Client: The target is a bacterial phosphotransferase system EIIB component type 2/3 domain-containing protein.

Target sequence: MSQSISASQVNTIIFACEAGMGSSLMSVNALKKKLKAAQVKDVTVVHKPVRDIPSDAQVVVVHKGLAKTAHAKAPNAVIVAFNHFLNDPIFDQLVNAMVTKAEIVGADF

Starting nanobody: QLQLVESGGGLVQPGGSLRLSCEASGFTPSNSDDYWYRQAPGKQRELVAFIFSSGITGYADSVKGRFTISRDNAKNTVYLQMNSLRPEDTAIYYCAKLVLEGEEVYDYWGKGTPVTVSS

A model of the two together, with the target as the first chain:
Amino acid sequence: MSQSISASQVNTIIFACEAGMGSSLMSVNALKKKLKAAQVKDVTVVHKPVRDIPSDAQVVVVHKGLAKTAHAKAPNAVIVAFNHFLNDPIFDQLVNAMVTKAEIVGADF
Amino acid sequence: QLQLVESGGGLVQPGGSLRLSCEASGFTPSNSDDYWYRQAPGKQRELVAFIFSSGITGYADSVKGRFTISRDNAKNTVYLQMNSLRPEDTAIYYCAKLVLEGEEVYDYWGKGTPVTVSS
């Protein structure tokens, strides 16, 4: 079953990646800029290696190739899995959910 | 070089309508997020509306149901239709464009267009 969380309850978004990927850094920075431009308040984006995902993470943004690993680290987290490092539509969907206080719906495992 | 020019502002009575335009000229990216902000005297600039490159739109709570953002890519123009205007909508309105180009993210700003809502 997919998991979801109300955006109103989210104070931390974990962006998880493998170290040394430049495209991953650009994706993190783009997400931060989109949230800032949309004036989403009271949320922090934290960039971490997948192995360091806290087990109590709320929302984890991760490339689809790492989604199962992220799920294993934080089984109760909502996993937002992207495919394209450059402007994946799921980033827009996440930012819009944060603006509107809607449900964030994660990947199915 | 990308330049943004707002137009359509002015003086309007409460309950009236205005349509703001933000025209891009120069190098115009094919993939951008577009925003409207406003800044009233003595206040911080606040987001009004956005339209993402995906077409997803969003609005500040204070303008939901009254304002509509849209985009005409053929004209390189982003619009803000403002209906049922109130005195608290009085501000300078700015458009902005967030452009992802290669591995960098750039933002561009217009110079603003004033809107006054008064009896």
């Amino acid at each position: 079953m997919s998991q979801s969380i109300s955006a109103s309850q989210v104070n931390t978004i974990i962006f998880a990646c493998e170290a040394g990927m430049g495209s991953s850094l650009m994706s993190v920075n783009a997400l931060k800029k989109k949230l800032k431009a949309a004036q989403v308040k009271d949320v922090t984006v934290v960039h971490k290696p997948v192995r360091d995902i806290p087990s109590d993470a709320q929302v984890v943004v991760v490339h689809k190739g790492l989604a199962k690993t992220a799920h294993a680290k934080a089984p109760n987290a909502v996993i937002v899995a992207f495919n394209h490092f450059l402007n994946d539509p799921i980033f827009d969907q996440l930012v819009n959910a944060m603006v509107t206080k809607a449900e964030i719906v994660g990947a199915d495992f | 070089q990308l330049q943004l020019v707002e137009s359509g502002g002015g003086l309007v009575q409460p309950g009236g309508s205005l349509r703001l335009s933000c025209e891009a000229s120069g190098f115009t990216p094919s993939n951008s997020d577009d925003y409207w902000y406003r800044q009233a005297p003595g206040k911080q600039r606040e987001l009004v509306a956005f339209i993402f490159s995906s077409g997803i739109t969003g609005y500040a709570d204070s303008v939901k149901g009254r304002f509509t953002i849209s985009r005409d890519n053929a004209k390189n123009t982003v619009y803000l239709q403002m209906n049922s205007l109130r005195p608290e909508d009085t501000a300078i309105y700015y458009c902005a464009k967030l452009v992802l180009e290669g591995e960098e993210v750039y933002d561009y700003w217009g110079k603003g267009t004033p809107v006054t809502v008064s009896s």

Consultant: All structures and binding effects here are computed predictions, with no experimental measurements behind them.

Client: The first trial pairs D33E with I56N. Binder Asp33 forms a salt bridge with target Lys34 and lies near target Asp92, while binder Ile56 rests against target Asp92, Gln93 and Asn96. Would these substitutions disrupt binding?

Consultant: Yes, binding is predicted to be severely disrupted. No reliable binding arrangement emerges, and this trial cannot separate the two substitutions. The starting design remains the parent, the one we build on until a variant beats it.

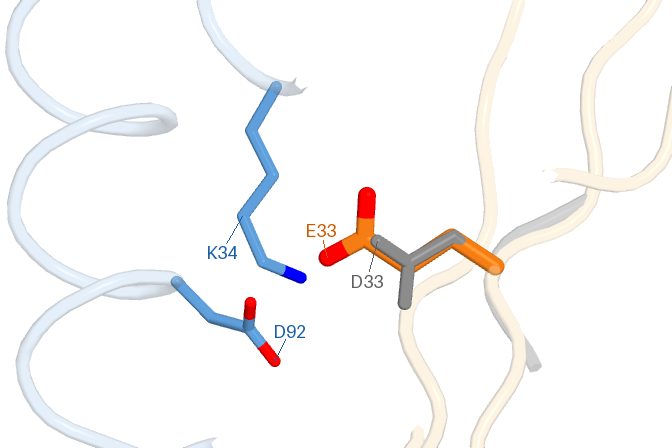
D33E is overlaid on the parent's pose near target Lys34 and Asp92, with the old side chain gray, the new one orange and target residues blue. These views use one predicted model apiece and draw its polar contacts as dashes; the description keeps to bonds found in a majority of the models.

Client: In the binder's CDR2 loop, Ser54 touches target Asp92 and hydrogen-bonds to it. What happens to affinity with S54I?

Consultant: Predicted affinity falls sharply, and the binder's placement becomes uncertain. Isoleucine removes the hydroxyl and puts a branched, greasy group beside a carboxylate, probably a poor match.

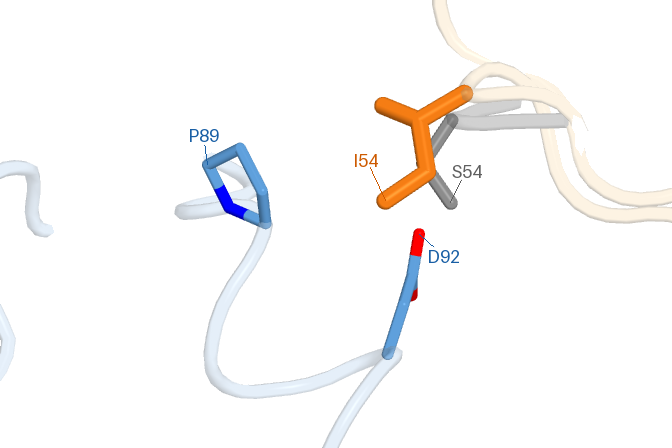
S54I is overlaid on the parent's pose beside target Pro89 and Asp92.

Client: Binder Leu100, in CDR3, leans on target Asn87. So if I introduce L100N, does binding go down?

Consultant: Yes, predicted binding drops steeply, leaving no dependable contacts to examine. Although its partner is polar, leucine may supply a nonpolar packing surface that asparagine cannot replace.

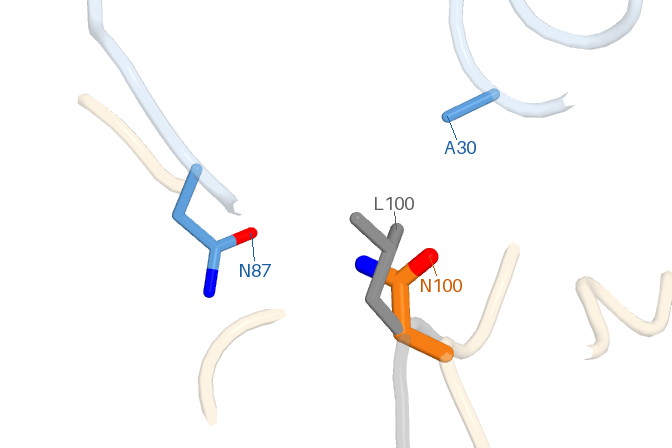
L100N is shown with target Ala30 and Asn87.

Client: Back to binder Ile56, which lies across target Asp92, Gln93 and Asn96. How does I56Q alone compare with the parent?

Consultant: It is expected to underperform the parent by a wide margin, with no convincing docked position. Compact, hydrophobic isoleucine plausibly fits this helix surface better than flexible, polar glutamine.

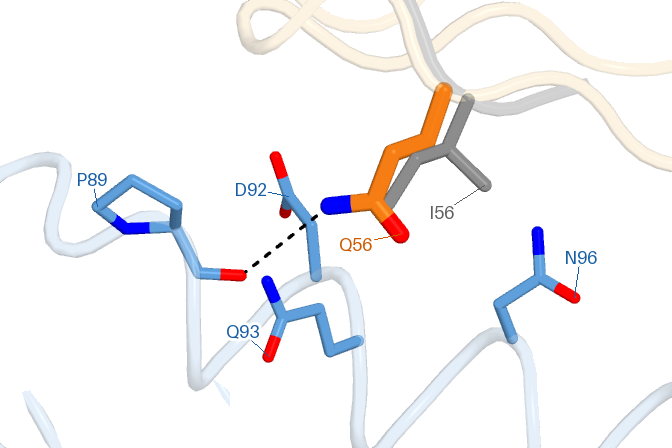
I56Q appears with target Pro89, Asp92, Gln93 and Asn96.

Client: Binder Asp33 pairs with target Lys34. Binder Val105 touches target Ala30 and Lys33, and its backbone hydrogen-bonds to the latter. If the parent acquires D33Y and V105E, which way would binding move?

Consultant: Far downward, the prediction says, and the complex is poorly defined. Losing the salt bridge could hurt, as could charging a small packing site, but their shares are unknown.

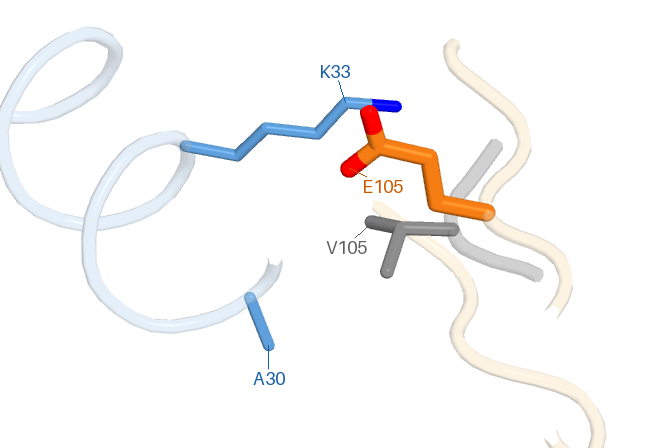
V105E is overlaid on the parent's pose near target Ala30 and Lys33.

Client: S54G removes the binder side chain that hydrogen-bonds to target Asp92. The variant and parent bind about equally: true or false?

Consultant: False; the variant is predicted to bind worse, and its placement is unreliable. Since both glycine and isoleucine lose ground, bulk alone is an unlikely explanation. Target Asp92 seems to favor a polar partner here.

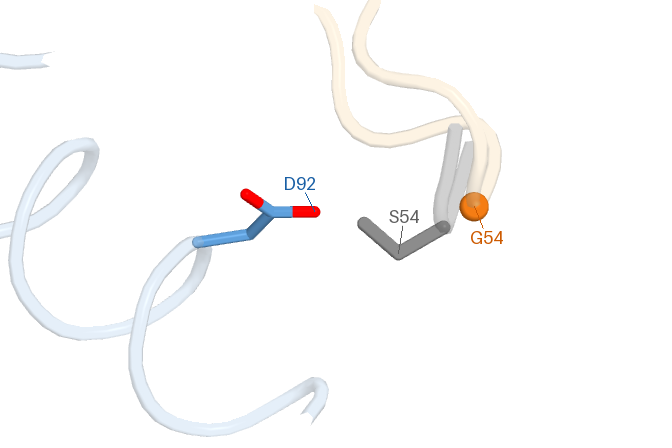
S54G is shown beside target Asp92.

Client: Binder Gly58, in CDR2, only grazes target Asn96. Would G58N disrupt binding?

Consultant: No, it greatly enhances predicted binding. Asn58 hydrogen-bonds to target Asn96. Binder Ser54 also gains a backbone hydrogen bond to target Asp92, and binder Leu100 reaches target Leu86. The amide probably spans a gap that glycine leaves open, anchoring CDR2 to the helix. This variant becomes the parent.

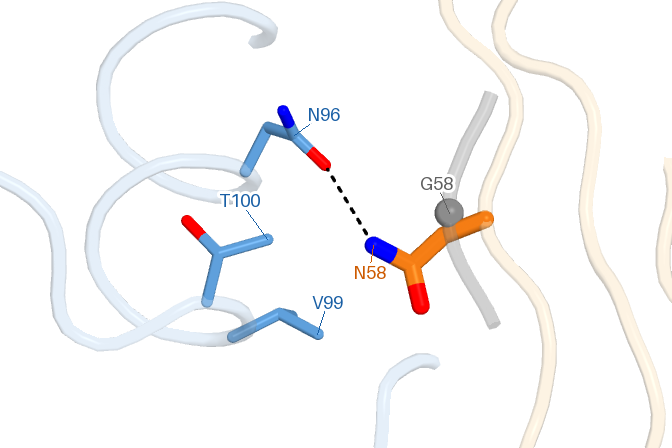
G58N appears with target Asn96, Val99 and Thr100.

Client: Binder Phe52, also in CDR2, sits against target Asp92 and Val95. What happens to affinity with F52H?

Consultant: Computed affinity falls heavily, and no trustworthy arrangement remains. Histidine's smaller, more polar ring likely covers the target valine less well.

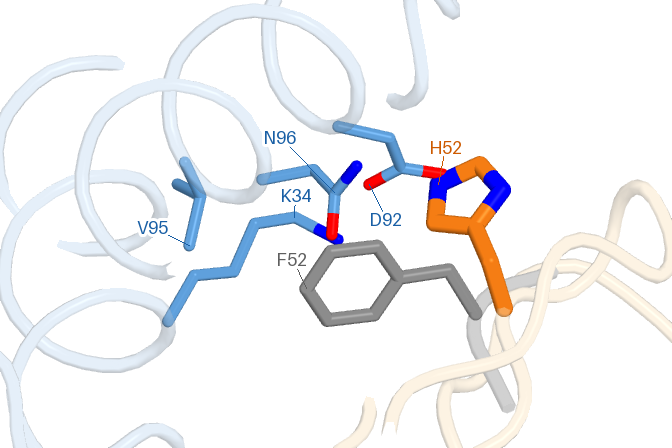
F52H is overlaid on the parent's pose among target Lys34, Asp92, Val95 and Asn96.

Client: If I introduce D33P in CDR1, replacing the binder's salt-bridge partner for target Lys34, does binding go down?

Consultant: Yes, it drops a long way in the prediction, without a clear binding position. Proline cannot pair with lysine's charge and may also distort the binder's backbone.

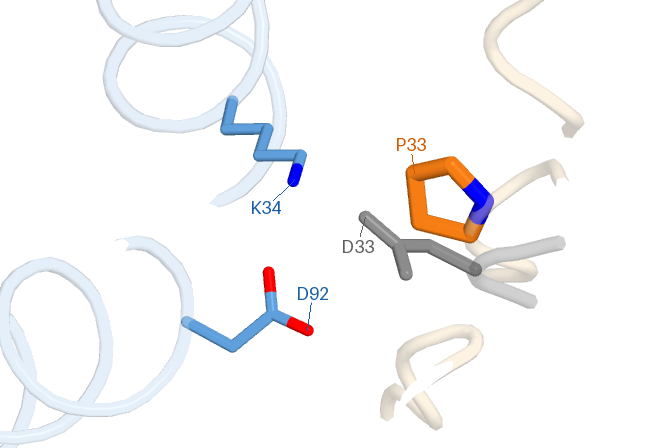
D33P is shown with target Lys34 and Asp92.

Client: Binder Asp107, in CDR3, just brushes target Lys33. Evaluate D107Y against the parent.

Consultant: It probably matches the parent in modelled binding. Tyr107 settles against target Ala37, while binder Leu100 loses contact with target Leu86. These changes may offset each other, and the substitution is not kept.

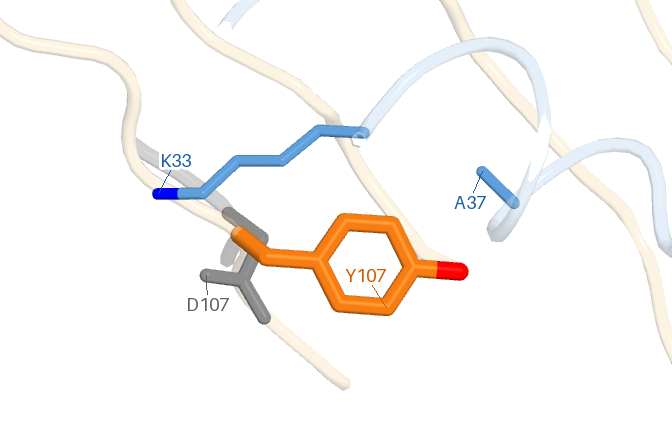
D107Y appears near target Lys33 and Ala37.

Client: Binder Glu103 rests on target Met26, and binder Asp107 skims target Lys33. If the parent acquires E103L and D107M, where would binding move?

Consultant: Upward, according to the prediction. Yet Leu103 only grazes target Met26, Met107 hardly reaches target Ala37, and binder Leu100 loses target Leu86, so the contacts don't explain the gain. Neither substitution can take sole credit. Both join G58N in the new parent.

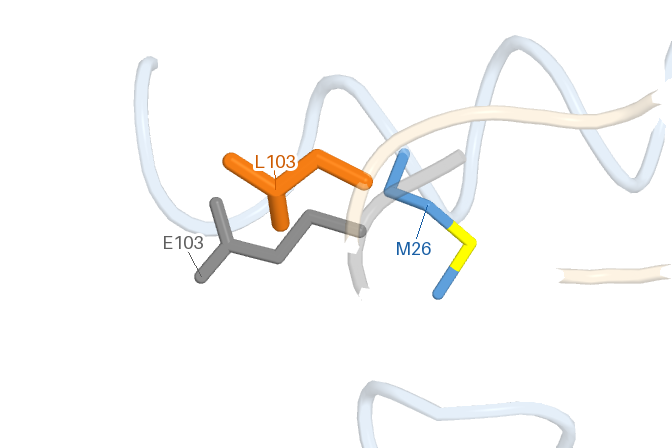
E103L is shown beside target Met26.

Client: Binder Leu100 now touches target Met26 and Asn87. The L100I variant binds about as well as the parent: true or false?

Consultant: True, as modelled. Ile100 keeps both contacts. Together with the asparagine result, this suggests that hydrophobic bulk matters more here than exact branching. The parent keeps leucine.

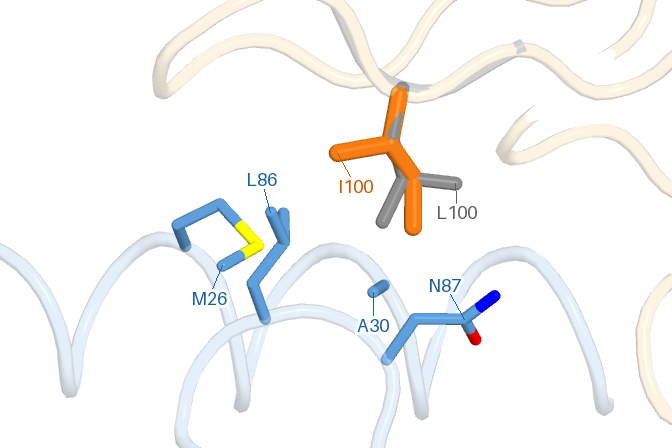
L100I appears among target Met26, Ala30, Leu86 and Asn87.

Client: The binder's own Val99, in CDR3, makes no lasting contact with the target. Would V99T disrupt binding?

Consultant: No, predicted binding looks undisturbed. Threonine is similar in size and likewise makes no stable contact, which probably explains the tolerance. The parent is unchanged.

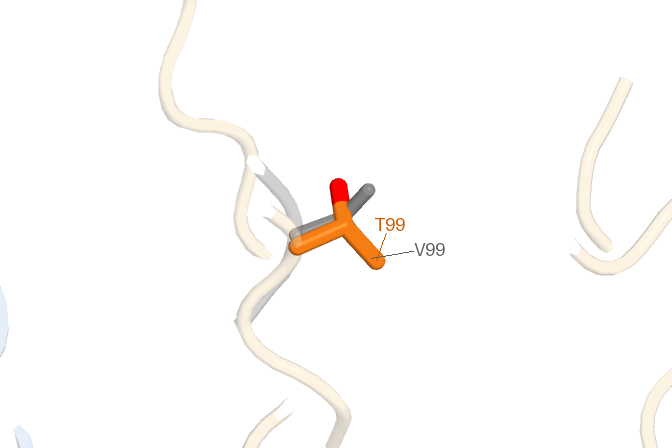
V99T is shown with no target residue close enough to draw.

Client: Binder Ser32, in CDR1, also lacks a consistent target partner. What happens to affinity with S32T?

Consultant: Predicted affinity holds steady. Thr32 finds no partner either, and binder Leu100 loses its contact with target Asn87 at no apparent cost. Serine stays.

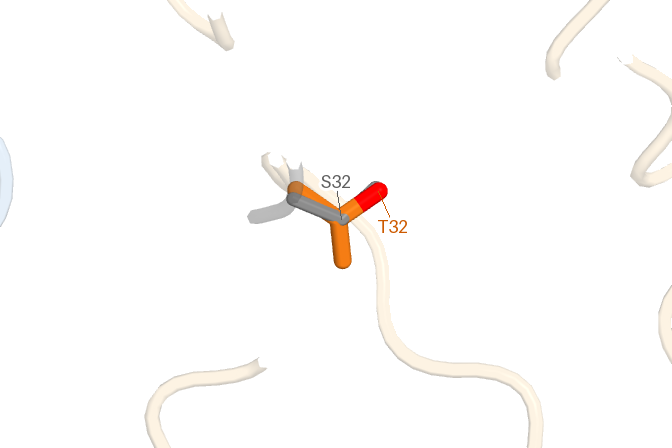
S32T is shown without any nearby target residue.

Client: Binder Ser53, in CDR2, hydrogen-bonds to target Asn87. So if I introduce S53K, does binding go down?

Consultant: Yes, it is predicted to drop. Lys53 still touches that asparagine, but the hydrogen bond is gone. A short hydroxyl side chain probably meets the amide at a distance that lysine overshoots.

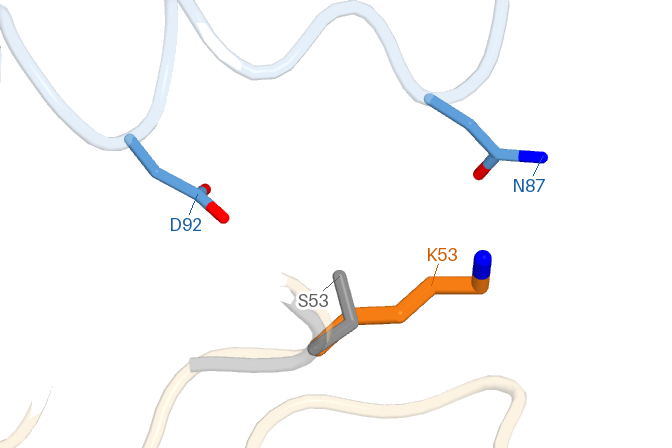
S53K appears with target Asn87 and Asp92.

Client: Binder Asn31 touches and hydrogen-bonds to target Asn87, while binder Ser54 holds target Asp92 through both side chain and backbone. Evaluate N31Y with S54R.

Consultant: The pair is expected to match the parent, and is not carried forward. Tyr31 lies against target Leu86 and Asn87, without the hydrogen bond. Arg54 forms a salt bridge with target Asp92, touches target Pro89 and hydrogen-bonds to the backbone of target Asn87. Binder Phe50 gains contact with target Ala38, but binder Ile56 loses its packing along the helix. Gains and losses plausibly cancel.

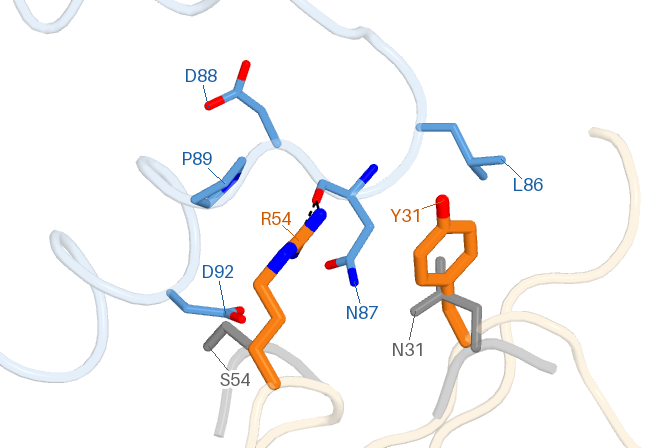
S54R and N31Y are shown with target Leu86, Asn87, Asp88, Pro89 and Asp92.

Client: Binder Thr28, in CDR1, has no persistent target contact. If the parent acquires T28I, which way would binding move?

Consultant: Probably nowhere; the prediction stays flat. Ile28 also seems too distant to put its hydrophobic surface to use, and the parent keeps threonine.

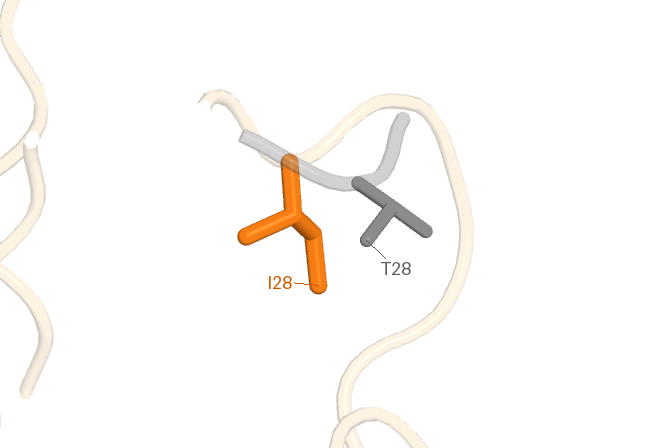
T28I is shown with no target residue in drawing range.

Client: Binder Asp33 pairs with target Lys34, and binder Phe50 rests on target Val99. A variant with D33E and F50Y binds about as well as the parent: true or false?

Consultant: False; its computed binding is worse. Glu33 keeps the salt bridge and presses against the lysine, still near the like charge of target Asp92. Tyr50 keeps the valine contact and hydrogen-bonds to target Asn96, but binder Asn58 loses its own bond there, and binder Leu100 loses target Asn87. Tyrosine may displace a more useful bond, though neither substitution is tested alone.

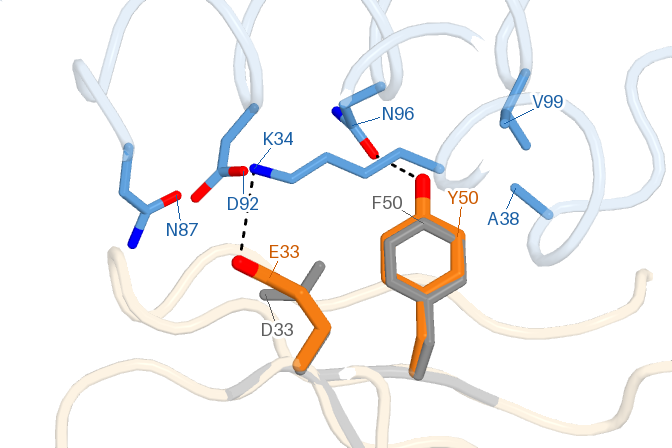
D33E and F50Y appear with target residues including Lys34, Asp92, Asn96 and Val99.

Client: Binder Thr57, in CDR2, has only glancing contact with target Asn96. Would T57D disrupt binding?

Consultant: No, modelled binding looks about the same. Asp57 remains just as peripheral, which may be why its charge is tolerated, although binder Leu100 slips off target Asn87. The substitution is not kept.

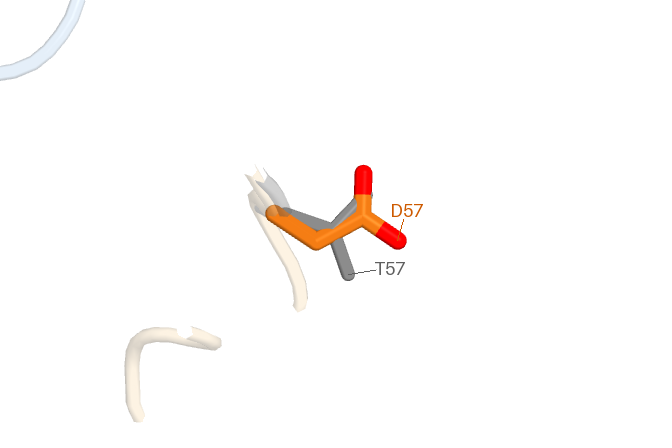
T57D is shown with no target residue near enough to include.

Client: Which design comes out best overall?

Consultant: The one carrying G58N, E103L and D107M. It is predicted to bind far better than the start, with a confidently modelled interface.

Its sequence: QLQLVESGGGLVQPGGSLRLSCEASGFTPSNSDDYWYRQAPGKQRELVAFIFSSGITNYADSVKGRFTISRDNAKNTVYLQMNSLRPEDTAIYYCAKLVLEGLEVYMYWGKGTPVTVSS

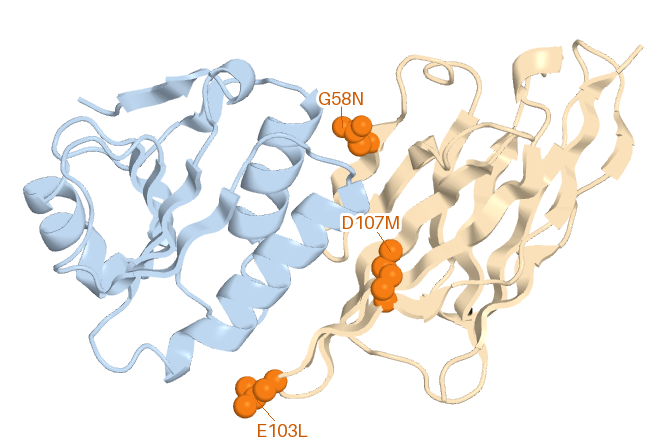
The whole final complex shows the target in pale blue, the binder in pale orange and the side chains that differ from the start as orange spheres.

Client: What does this target want from a binder?

Consultant: The predictions favor a CDR2 that combines short polar side chains with hydrophobic packing. Binder Asn58, Ser54 and Ser53 hydrogen-bond to target Asn96, Asp92 and Asn87 respectively, while binder Phe52 and Ile56 cover the helix around target Asp92. At binder position 100, either leucine or isoleucine suits target Met26 and Asn87.

They also favor keeping binder Asp33 opposite target Lys34. Valine at binder position 105 and nonpolar residues replacing the acids at 103 and 107 look preferable, though that evidence comes from paired substitutions. Binder Tyr35, Tyr37, Arg45 and Leu47 meet target Ala37 through Gln39, but no trial tests them.

The changes to avoid, by these predictions, are polar replacements at binder positions 52, 56 and 100, proline at 33, lysine at 53, and side chains at 54 that cannot hydrogen-bond. A new contact is best judged alongside whatever its neighbors lose.